# Fitting a nanobody to a helix-hairpin-helix domain

How does a binder grip a surface where acidic, basic and oily side chains lie close together? It has to cover the oily patches without stranding a charge or a hydrogen-bonding group away from water. This site, formed by loops and helices of a helix-hairpin-helix domain-containing protein from Actinomycetes, poses that problem to a nanobody. Every structure and binding outcome here is computed, not measured.

Target sequence: MQVRALVSHHLDRGDRFDGVKIGRPATGALIDAGYLSISDLPSDLHDLASLHGVGPAALERLADARG

Starting nanobody sequence: DVQLVESGGGLVQAGGSLGLSCAASGTISNILRMGWYRQAPGKQREMVATSLSGGITFYADSAKGRFTISRDNAKNTVYLQMNSLKPEDTAVYYCNYVSEDSSGYLYAYWGQGTQVTVSS

Co-folded model of the target and the binder:
Amino acid sequence: MQVRALVSHHLDRGDRFDGVKIGRPATGALIDAGYLSISDLPSDLHDLASLHGVGPAALERLADARG
Amino acid sequence: DVQLVESGGGLVQAGGSLGLSCAASGTISNILRMGWYRQAPGKQREMVATSLSGGITFYADSAKGRFTISRDNAKNTVYLQMNSLKPEDTAVYYCNYVSEDSSGYLYAYWGQGTQVTVSS
Repeated sequence: MQVRALVSHHLDRGDRFDGVKIGRPATGALIDAGYLSISDLPSDLHDLASLHGVGPAALERLADARG
Repeated sequence: DVQLVESGGGLVQAGGSLGLSCAASGTISNILRMGWYRQAPGKQREMVATSLSGGITFYADSAKGRFTISRDNAKNTVYLQMNSLKPEDTAVYYCNYVSEDSSGYLYAYWGQGTQVTVSS
């Protein structure tokens, strides 16, 4: 019938997202959009450019970290 | 206590349509993100469609033009309308919500999954 799958995280809105240094604006934007880790991000990272605060440098660093 | 209940899966012929729904029991405050994911046997789970609280939506390339995510906030329900289905859409489909509490903790909720099978 019903399955709970509850995972809670207190995410620091510093300059690192999931260990990757992308700067405070990008980090905050991803957390505020509900992303908990790099594995949660869209497969096409260009989608994230529509989020205010996520610039080209942040996207490049995320792409490098994800491979 | 919140539970996600999925429905709408089943067997459908290629070219057909199927509508999925996922209802959240109880109250979830400050929903940041809702989404649909799928996982076929032997493959990694992949995002299909995502809806952010600000109204921004994302779709996997494989879903663009065929699938539509929508929601009814009054019913705490998210939907995925799937059209022009192909055998490669066969997978278990999962709904996912992410919320934030007043202390800044993010919570991820997952449904148990509903099987979608598209025959050729």

Numbering runs sequentially along each chain rather than following an antibody scheme. All replacements are in the nanobody, whose binding loops are CDR1, CDR2 and CDR3, and target residues are always marked as such. Each variant is made from, and compared with, the running best.

## 1. E100R

Problem: In CDR3, E100 forms a salt bridge with target R13 but lies near target D32, another acid. What does reversing its charge with E100R do?

Solution: The variant comes out ahead in the prediction and becomes the running best. R100 pairs with target D32 and now has target R13 as a like-charged neighbour. The new pairing seems the more valuable one, even though nearby L106 and Y107 lose some contacts.

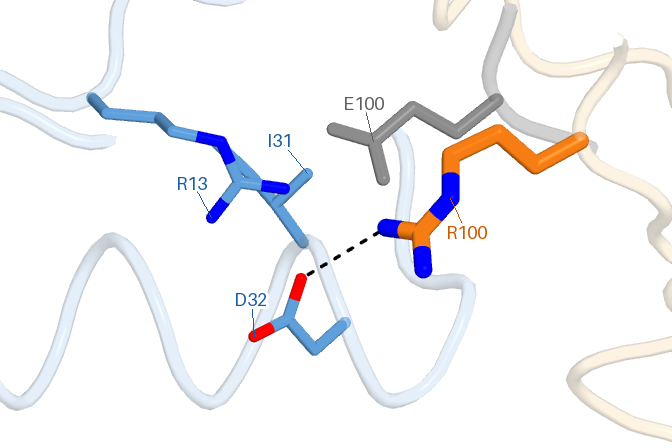
E100R beside target R13, I31 and D32, with the old side chain gray, the new one orange and target residues blue. Here and below, any dashes link polar atoms that lie close in one sampled model; a bond that most other predictions lack is treated as absent in the text.

## 2. F58Q+Y105L+Y109N

Problem: F58 in CDR2 rests on target P42, D47 and L48. In CDR3, Y105 meets target L6, S8 and H9, while Y109 grazes target V3 and R4. How does F58Q+Y105L+Y109N fare?

Solution: It underperforms badly in silico, with no reliable placement on the target. Losing aromatic surface may be responsible, but the three replacements cannot be judged separately.

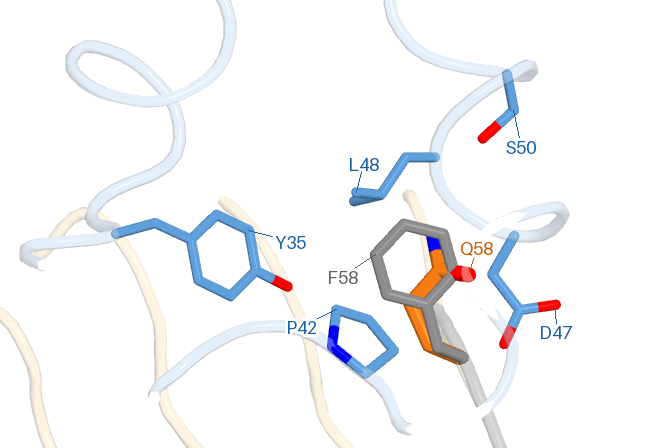
F58Q, laid onto the earlier design's pose, with target Y35, P42, D47, L48 and S50.

## 3. L32I

Problem: L32 in CDR1 lies against target G34. Does L32I, which moves the side chain's branch point, matter?

Solution: The variant is predicted to bind much more weakly. I32 still meets target G34. Elsewhere, V98 leaves target L36, while F58 reaches target L51 and K64 pairs with target D47. These mixed changes do not explain so large a drop.

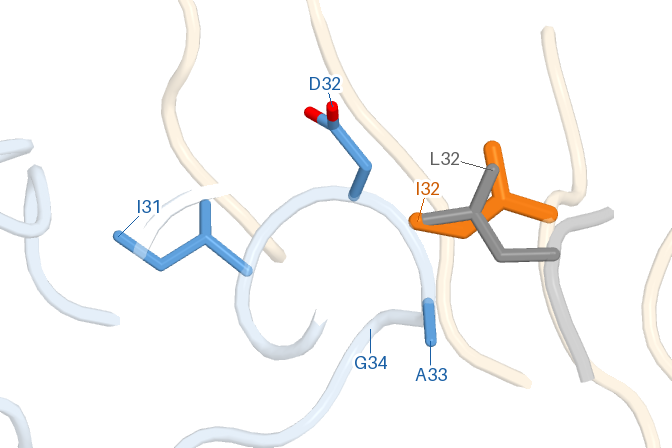
L32I near target I31, D32, A33 and G34.

## 4. S103R+A108S+Y109I

Problem: In CDR3, S103 has no stable partner, A108 brushes target V3, R4 and A5, and Y109 brushes target V3 and R4. What follows from S103R+A108S+Y109I?

Solution: This combination outperforms the running best in silico and takes its place. The nanobody shifts: R103 hydrogen-bonds to target S8, S108 skims target L6 and V7, and I109 settles on target L6. L106 regains its backbone hydrogen bond with target H9 and its contact with target I31, and R33 packs against target G34. The loop probably sits better, though no single replacement can take the credit.

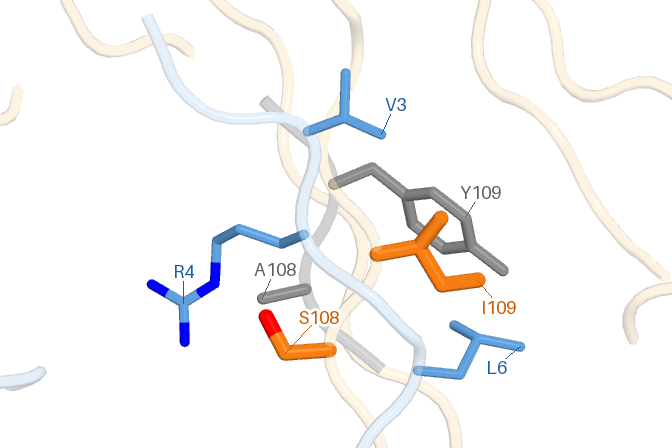
A108S and Y109I with target V3, R4 and L6.

## 5. I56L

Problem: I56 in CDR2 only brushes target S50 and L51. What does I56L change?

Solution: The prediction is about level, so I56 stays. L56 leans on target S50, but F58 loses target L48, and the two changes may cancel.

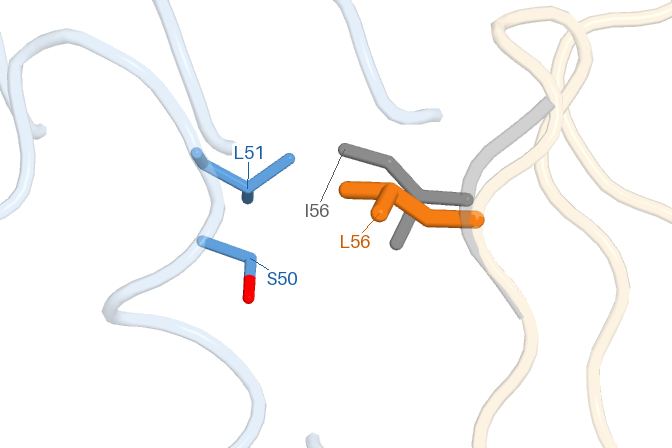
I56L beside target S50 and L51.

## 6. L32S

Problem: L32S puts a small, polar side chain where CDR1 covers target G34. What is the effect?

Solution: The variant falls far behind in the prediction. S32 makes only glancing contact with target D32, A33 and G34, and R33, R103 and L106 each lose an interaction. Glycine leaves the target backbone exposed, and serine is probably too small to cover it.

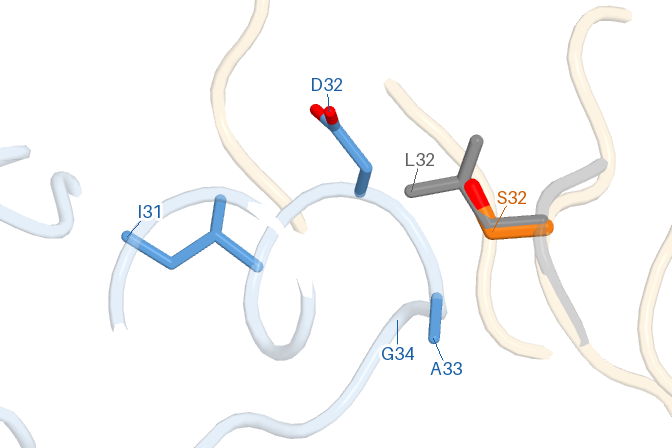
L32S near target I31, D32, A33 and G34.

## 7. I56S+F58Y+Y105L

Problem: I56 skims target S50 and L51, F58 covers target P42, D47 and L48, and Y105 lies along target S8, H9 and H10. How does I56S+F58Y+Y105L compare?

Solution: Predicted binding is much weaker. S56 just reaches target S50, Y58 loses target L48, and L105 keeps only target H10. V98 and R103 also lose partners. Thinner packing is a plausible cause, but the blame cannot be divided.

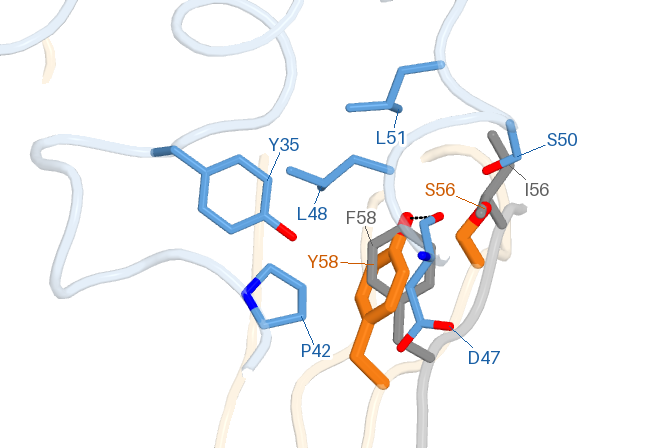
F58Y and I56S with target Y35, P42, D47, L48, S50 and L51.

## 8. L32M

Problem: L32M offers target G34 a longer, flexible, still hydrophobic side chain in place of leucine. How does it do?

Solution: It underperforms by a wide margin in silico. M32 touches target D32 as well as G34, yet R33, R103 and L106 lose the same interactions as with serine. Since isoleucine also does poorly, leucine's particular shape seems to matter more than oiliness alone.

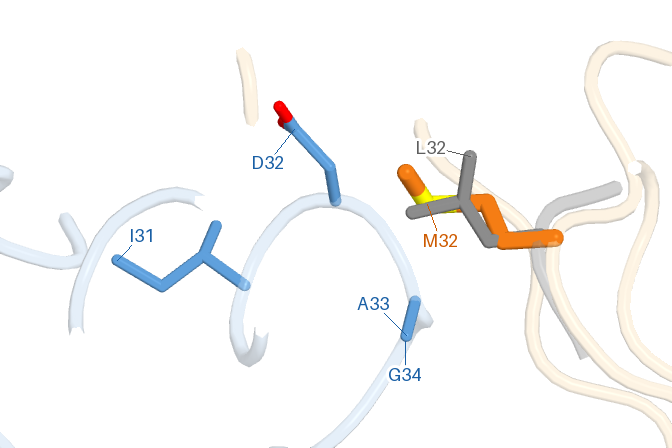
L32M near target I31, D32, A33 and G34.

## 9. L52N

Problem: L52 in CDR2 sits on target A33. What happens with L52N, similar in size but polar?

Solution: The variant is predicted to bind far more weakly. N52 finds no lasting partner and the nanobody shifts, with R33, F58 and V98 all losing packing. The methyl group of target A33 offers an amide no hydrogen bond and likely needs a nonpolar neighbour.

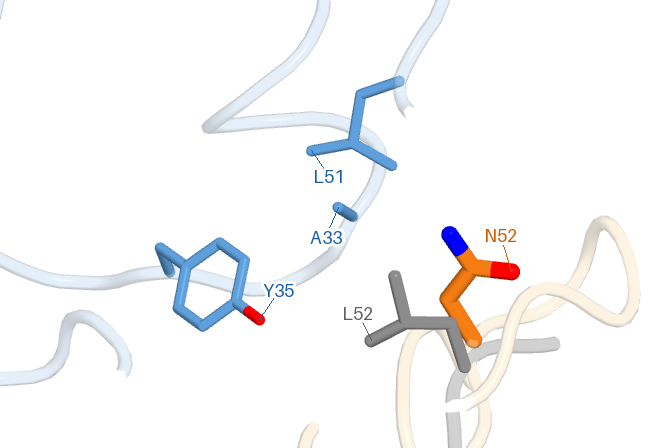
L52N with target A33, Y35 and L51.

## 10. R33H

Problem: R33 in CDR1 hydrogen-bonds to the backbone of target G34 and lies against target G34 and Y35. What does R33H do?

Solution: It comes out far behind in the prediction, and its position on the target is uncertain. Histidine can donate a hydrogen bond but probably lacks the reach to make this one.

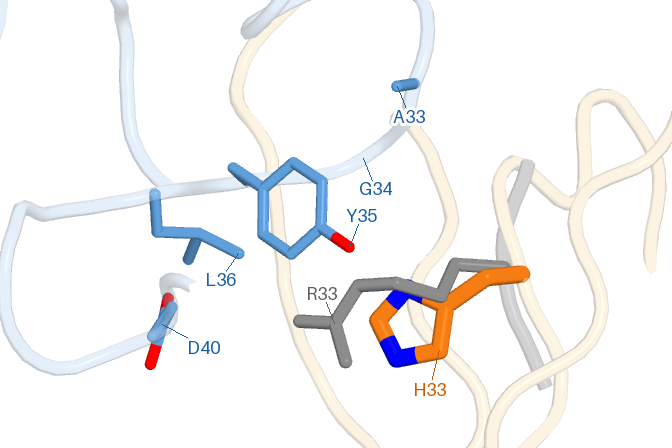
R33H, laid onto the earlier design's pose, with target A33, G34, Y35, L36 and D40.

## 11. L52F+Y105R+L106F

Problem: L52 touches target A33, and Y105 touches target S8, H9 and H10. L106 nestles among target L11, I31, G34 and L36, with a backbone hydrogen bond to target H9. How does L52F+Y105R+L106F fare?

Solution: The variant underperforms heavily in silico, and no dependable complex emerges. The phenylalanine rings may crowd spaces that suit leucine, but the arginine could also contribute.

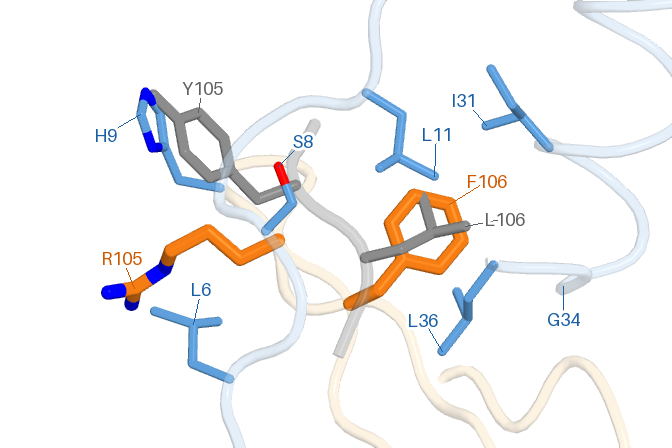
L106F and Y105R with target L6, S8, H9, L11, I31, G34 and L36.

## 12. R100E

Problem: R100 pairs with target D32, close to target R13. Now that CDR3 has changed around it, what does R100E do?

Solution: The reversal comes out behind in the prediction. E100 bridges to target R13 again and S108 gains a backbone hydrogen bond with target V7, but R33 loses some packing and R103 its hydrogen bond. In both settings, target D32 appears to be the better partner.

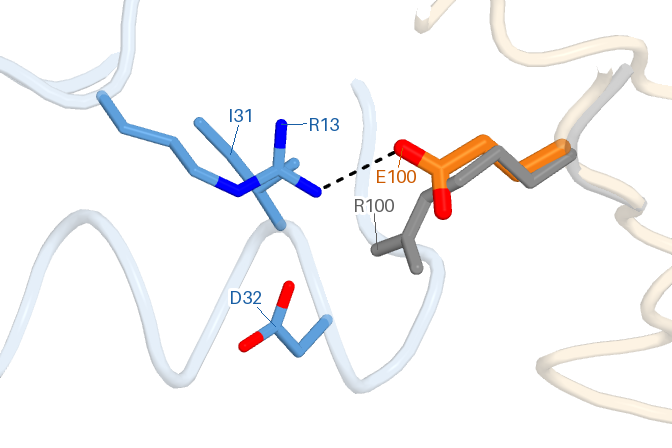
R100E beside target R13, I31 and D32.

## 13. F58E

Problem: F58E puts a carboxylate in place of the ring covering target P42, D47 and L48. What is the result?

Solution: Much weaker binding is predicted, with no trustworthy arrangement of the two chains. Glutamate likely gives up nonpolar packing while bringing negative charge toward target D44 and D47.

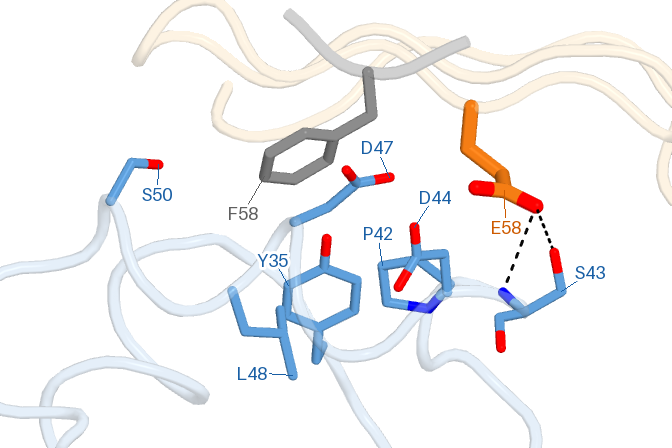
F58E with target Y35, P42, S43, D44, D47, L48 and S50.

## 14. L106N

Problem: L106 contacts target L11, I31, G34 and L36, and its backbone bonds to target H9. How does L106N alone compare?

Solution: It lands far behind in the prediction. N106 keeps target L36 and hydrogen-bonds to the backbone of target I31, but the other packing and the bond to target H9 disappear. The new polar contact apparently cannot pay for leaving an oily patch uncovered.

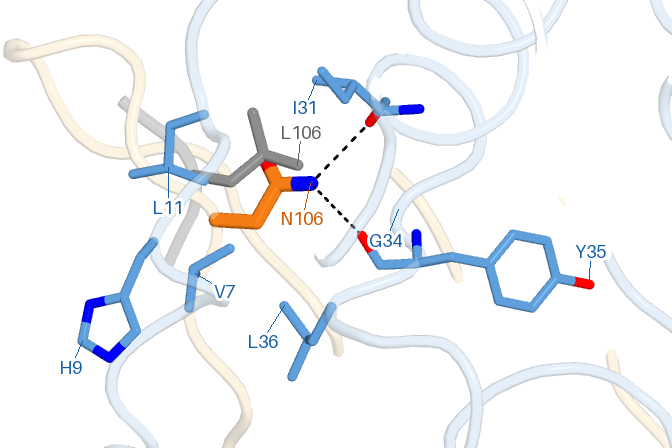
L106N with target V7, H9, L11, I31, G34, Y35 and L36.

## 15. R33L

Problem: R33 both packs against target G34 and Y35 and hydrogen-bonds to the target backbone. What does the purely nonpolar side chain of R33L give?

Solution: The variant is predicted to bind much more weakly and cannot be placed with confidence. Together with histidine's result, this suggests that the position needs both arginine's length and its hydrogen-bonding tip.

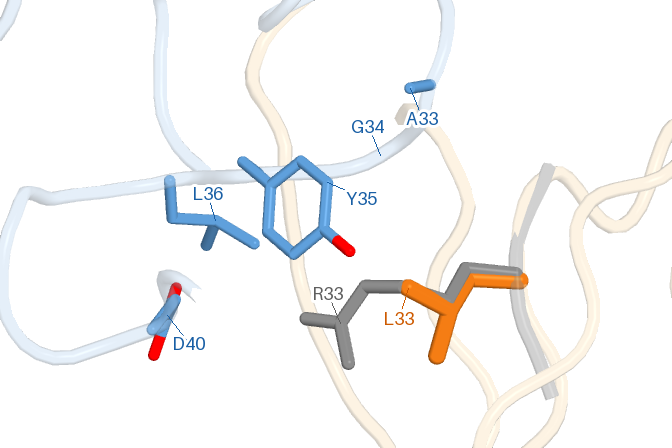
R33L, laid onto the earlier design's pose, with target A33, G34, Y35, L36 and D40.

## 16. Y105D

Problem: Y105 lies along target S8, H9 and H10. What happens when Y105D exchanges its ring for a short acid?

Solution: The two designs roughly tie in silico, and Y105 is kept. D105 loses target S8 but still touches both histidines and hydrogen-bonds to target H10. That bond may offset the lost surface, so a ring seems optional here.

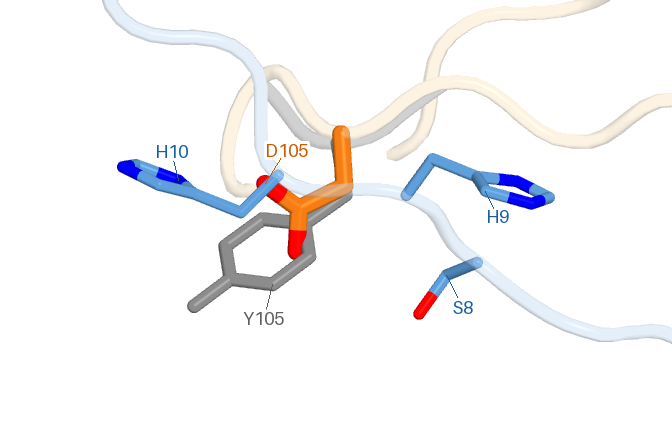
Y105D beside target S8, H9 and H10.

## 17. S108W

Problem: S108 makes only light contact with target L6 and V7. What does the added bulk of S108W do?

Solution: The variant underperforms sharply in silico. W108 reaches target D40, and the nanobody's D1 pairs with target R4, but R33, V98 and R103 lose interactions. The large ring probably pushes its neighbours out of position.

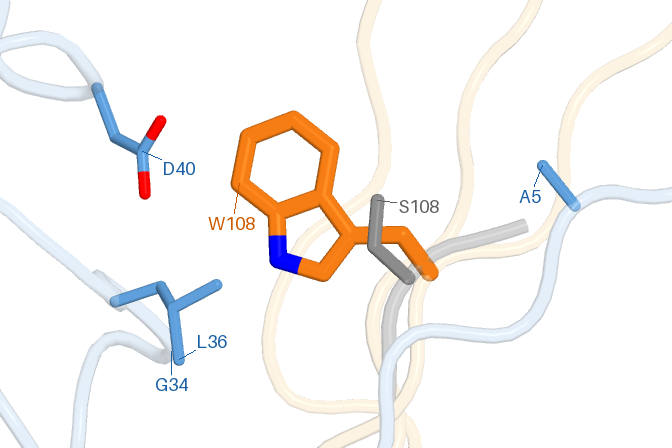
S108W with target A5, G34, L36 and D40.

## 18. Y107T

Problem: Y107 in CDR3 rests on target L6 and S8. How does the smaller side chain of Y107T fare?

Solution: It is predicted to bind more tightly and becomes the running best. T107 hydrogen-bonds to target S8, while R103 gives up its own bond to that residue. A short hydroxyl-bearing side chain may suit this serine better than a bulky ring and a flexible arginine do.

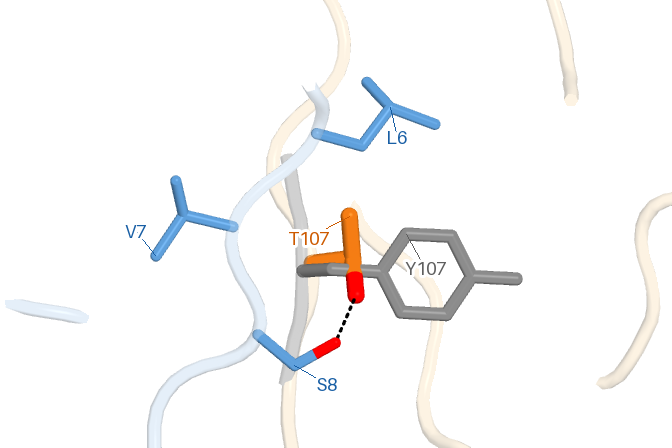
Y107T beside target L6, V7 and S8.

## 19. R100L

Problem: R100L removes both the salt bridge with target D32 and the like charge near target R13. What is the net effect?

Solution: The variant comes out far behind in the prediction, so R100 stays. L100 merely grazes target R13, and L106 loses target G34, although a few contacts form elsewhere. Either charge can find a partner here and leucine cannot, which may explain its larger penalty than glutamate's.

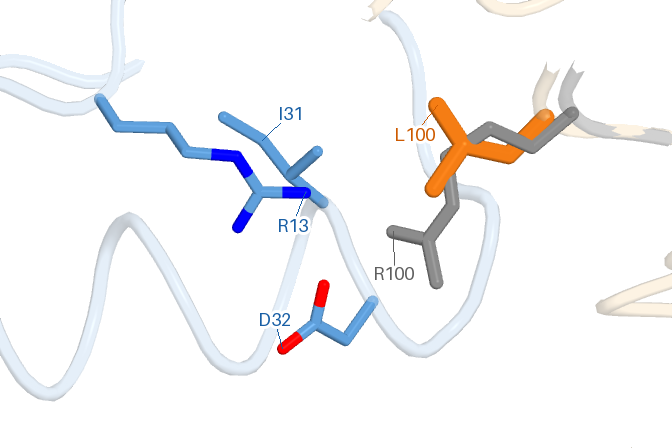
R100L beside target R13, I31 and D32.

## What this target wants

The best design overall is variant 18, carrying E100R+S103R+Y107T+A108S+Y109I. It comes out far ahead of the start in the prediction, with a confidently modelled interface.

Final nanobody sequence: DVQLVESGGGLVQAGGSLGLSCAASGTISNILRMGWYRQAPGKQREMVATSLSGGITFYADSAKGRFTISRDNAKNTVYLQMNSLKPEDTAVYYCNYVSRDSRGYLTSIWGQGTQVTVSS

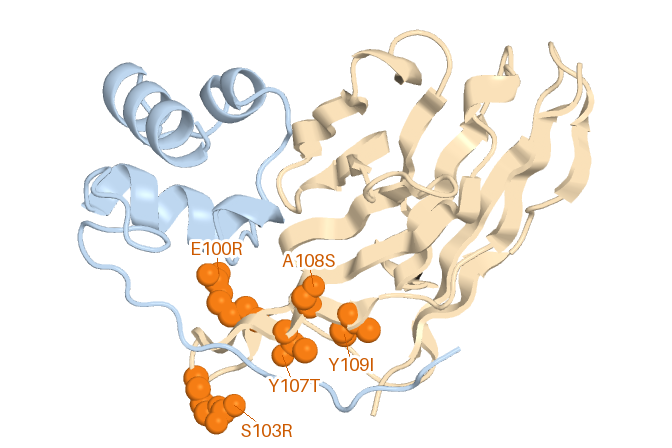
The final complex, with the target pale blue, the nanobody pale orange and side chains that differ from the start as orange spheres.

The predictions favor close-fitting nonpolar cover for the target stretch from I31 to L36. The nanobody's L32 lies on target G34, L52 on target A33, and L106 on target I31, G34 and L36, while R33 reaches the backbone of target G34. The nanobody's F58 adds an aromatic face over target P42 and D47.

In CDR3, they favor a positive charge at 100 for target D32 and a small hydrogen-bonding side chain at 107 for target S8. The nanobody's R103, S108 and I109 are supported only as a group. Position 56 tolerates leucine, and position 105 tolerates aspartate.

The predictions argue against reshaping L32, shortening R33, placing polar side chains at 52 or 106, or putting an acid at 58, leucine at 100 or tryptophan at 108. In these models, a new contact is often not worth the neighbouring ones it disturbs.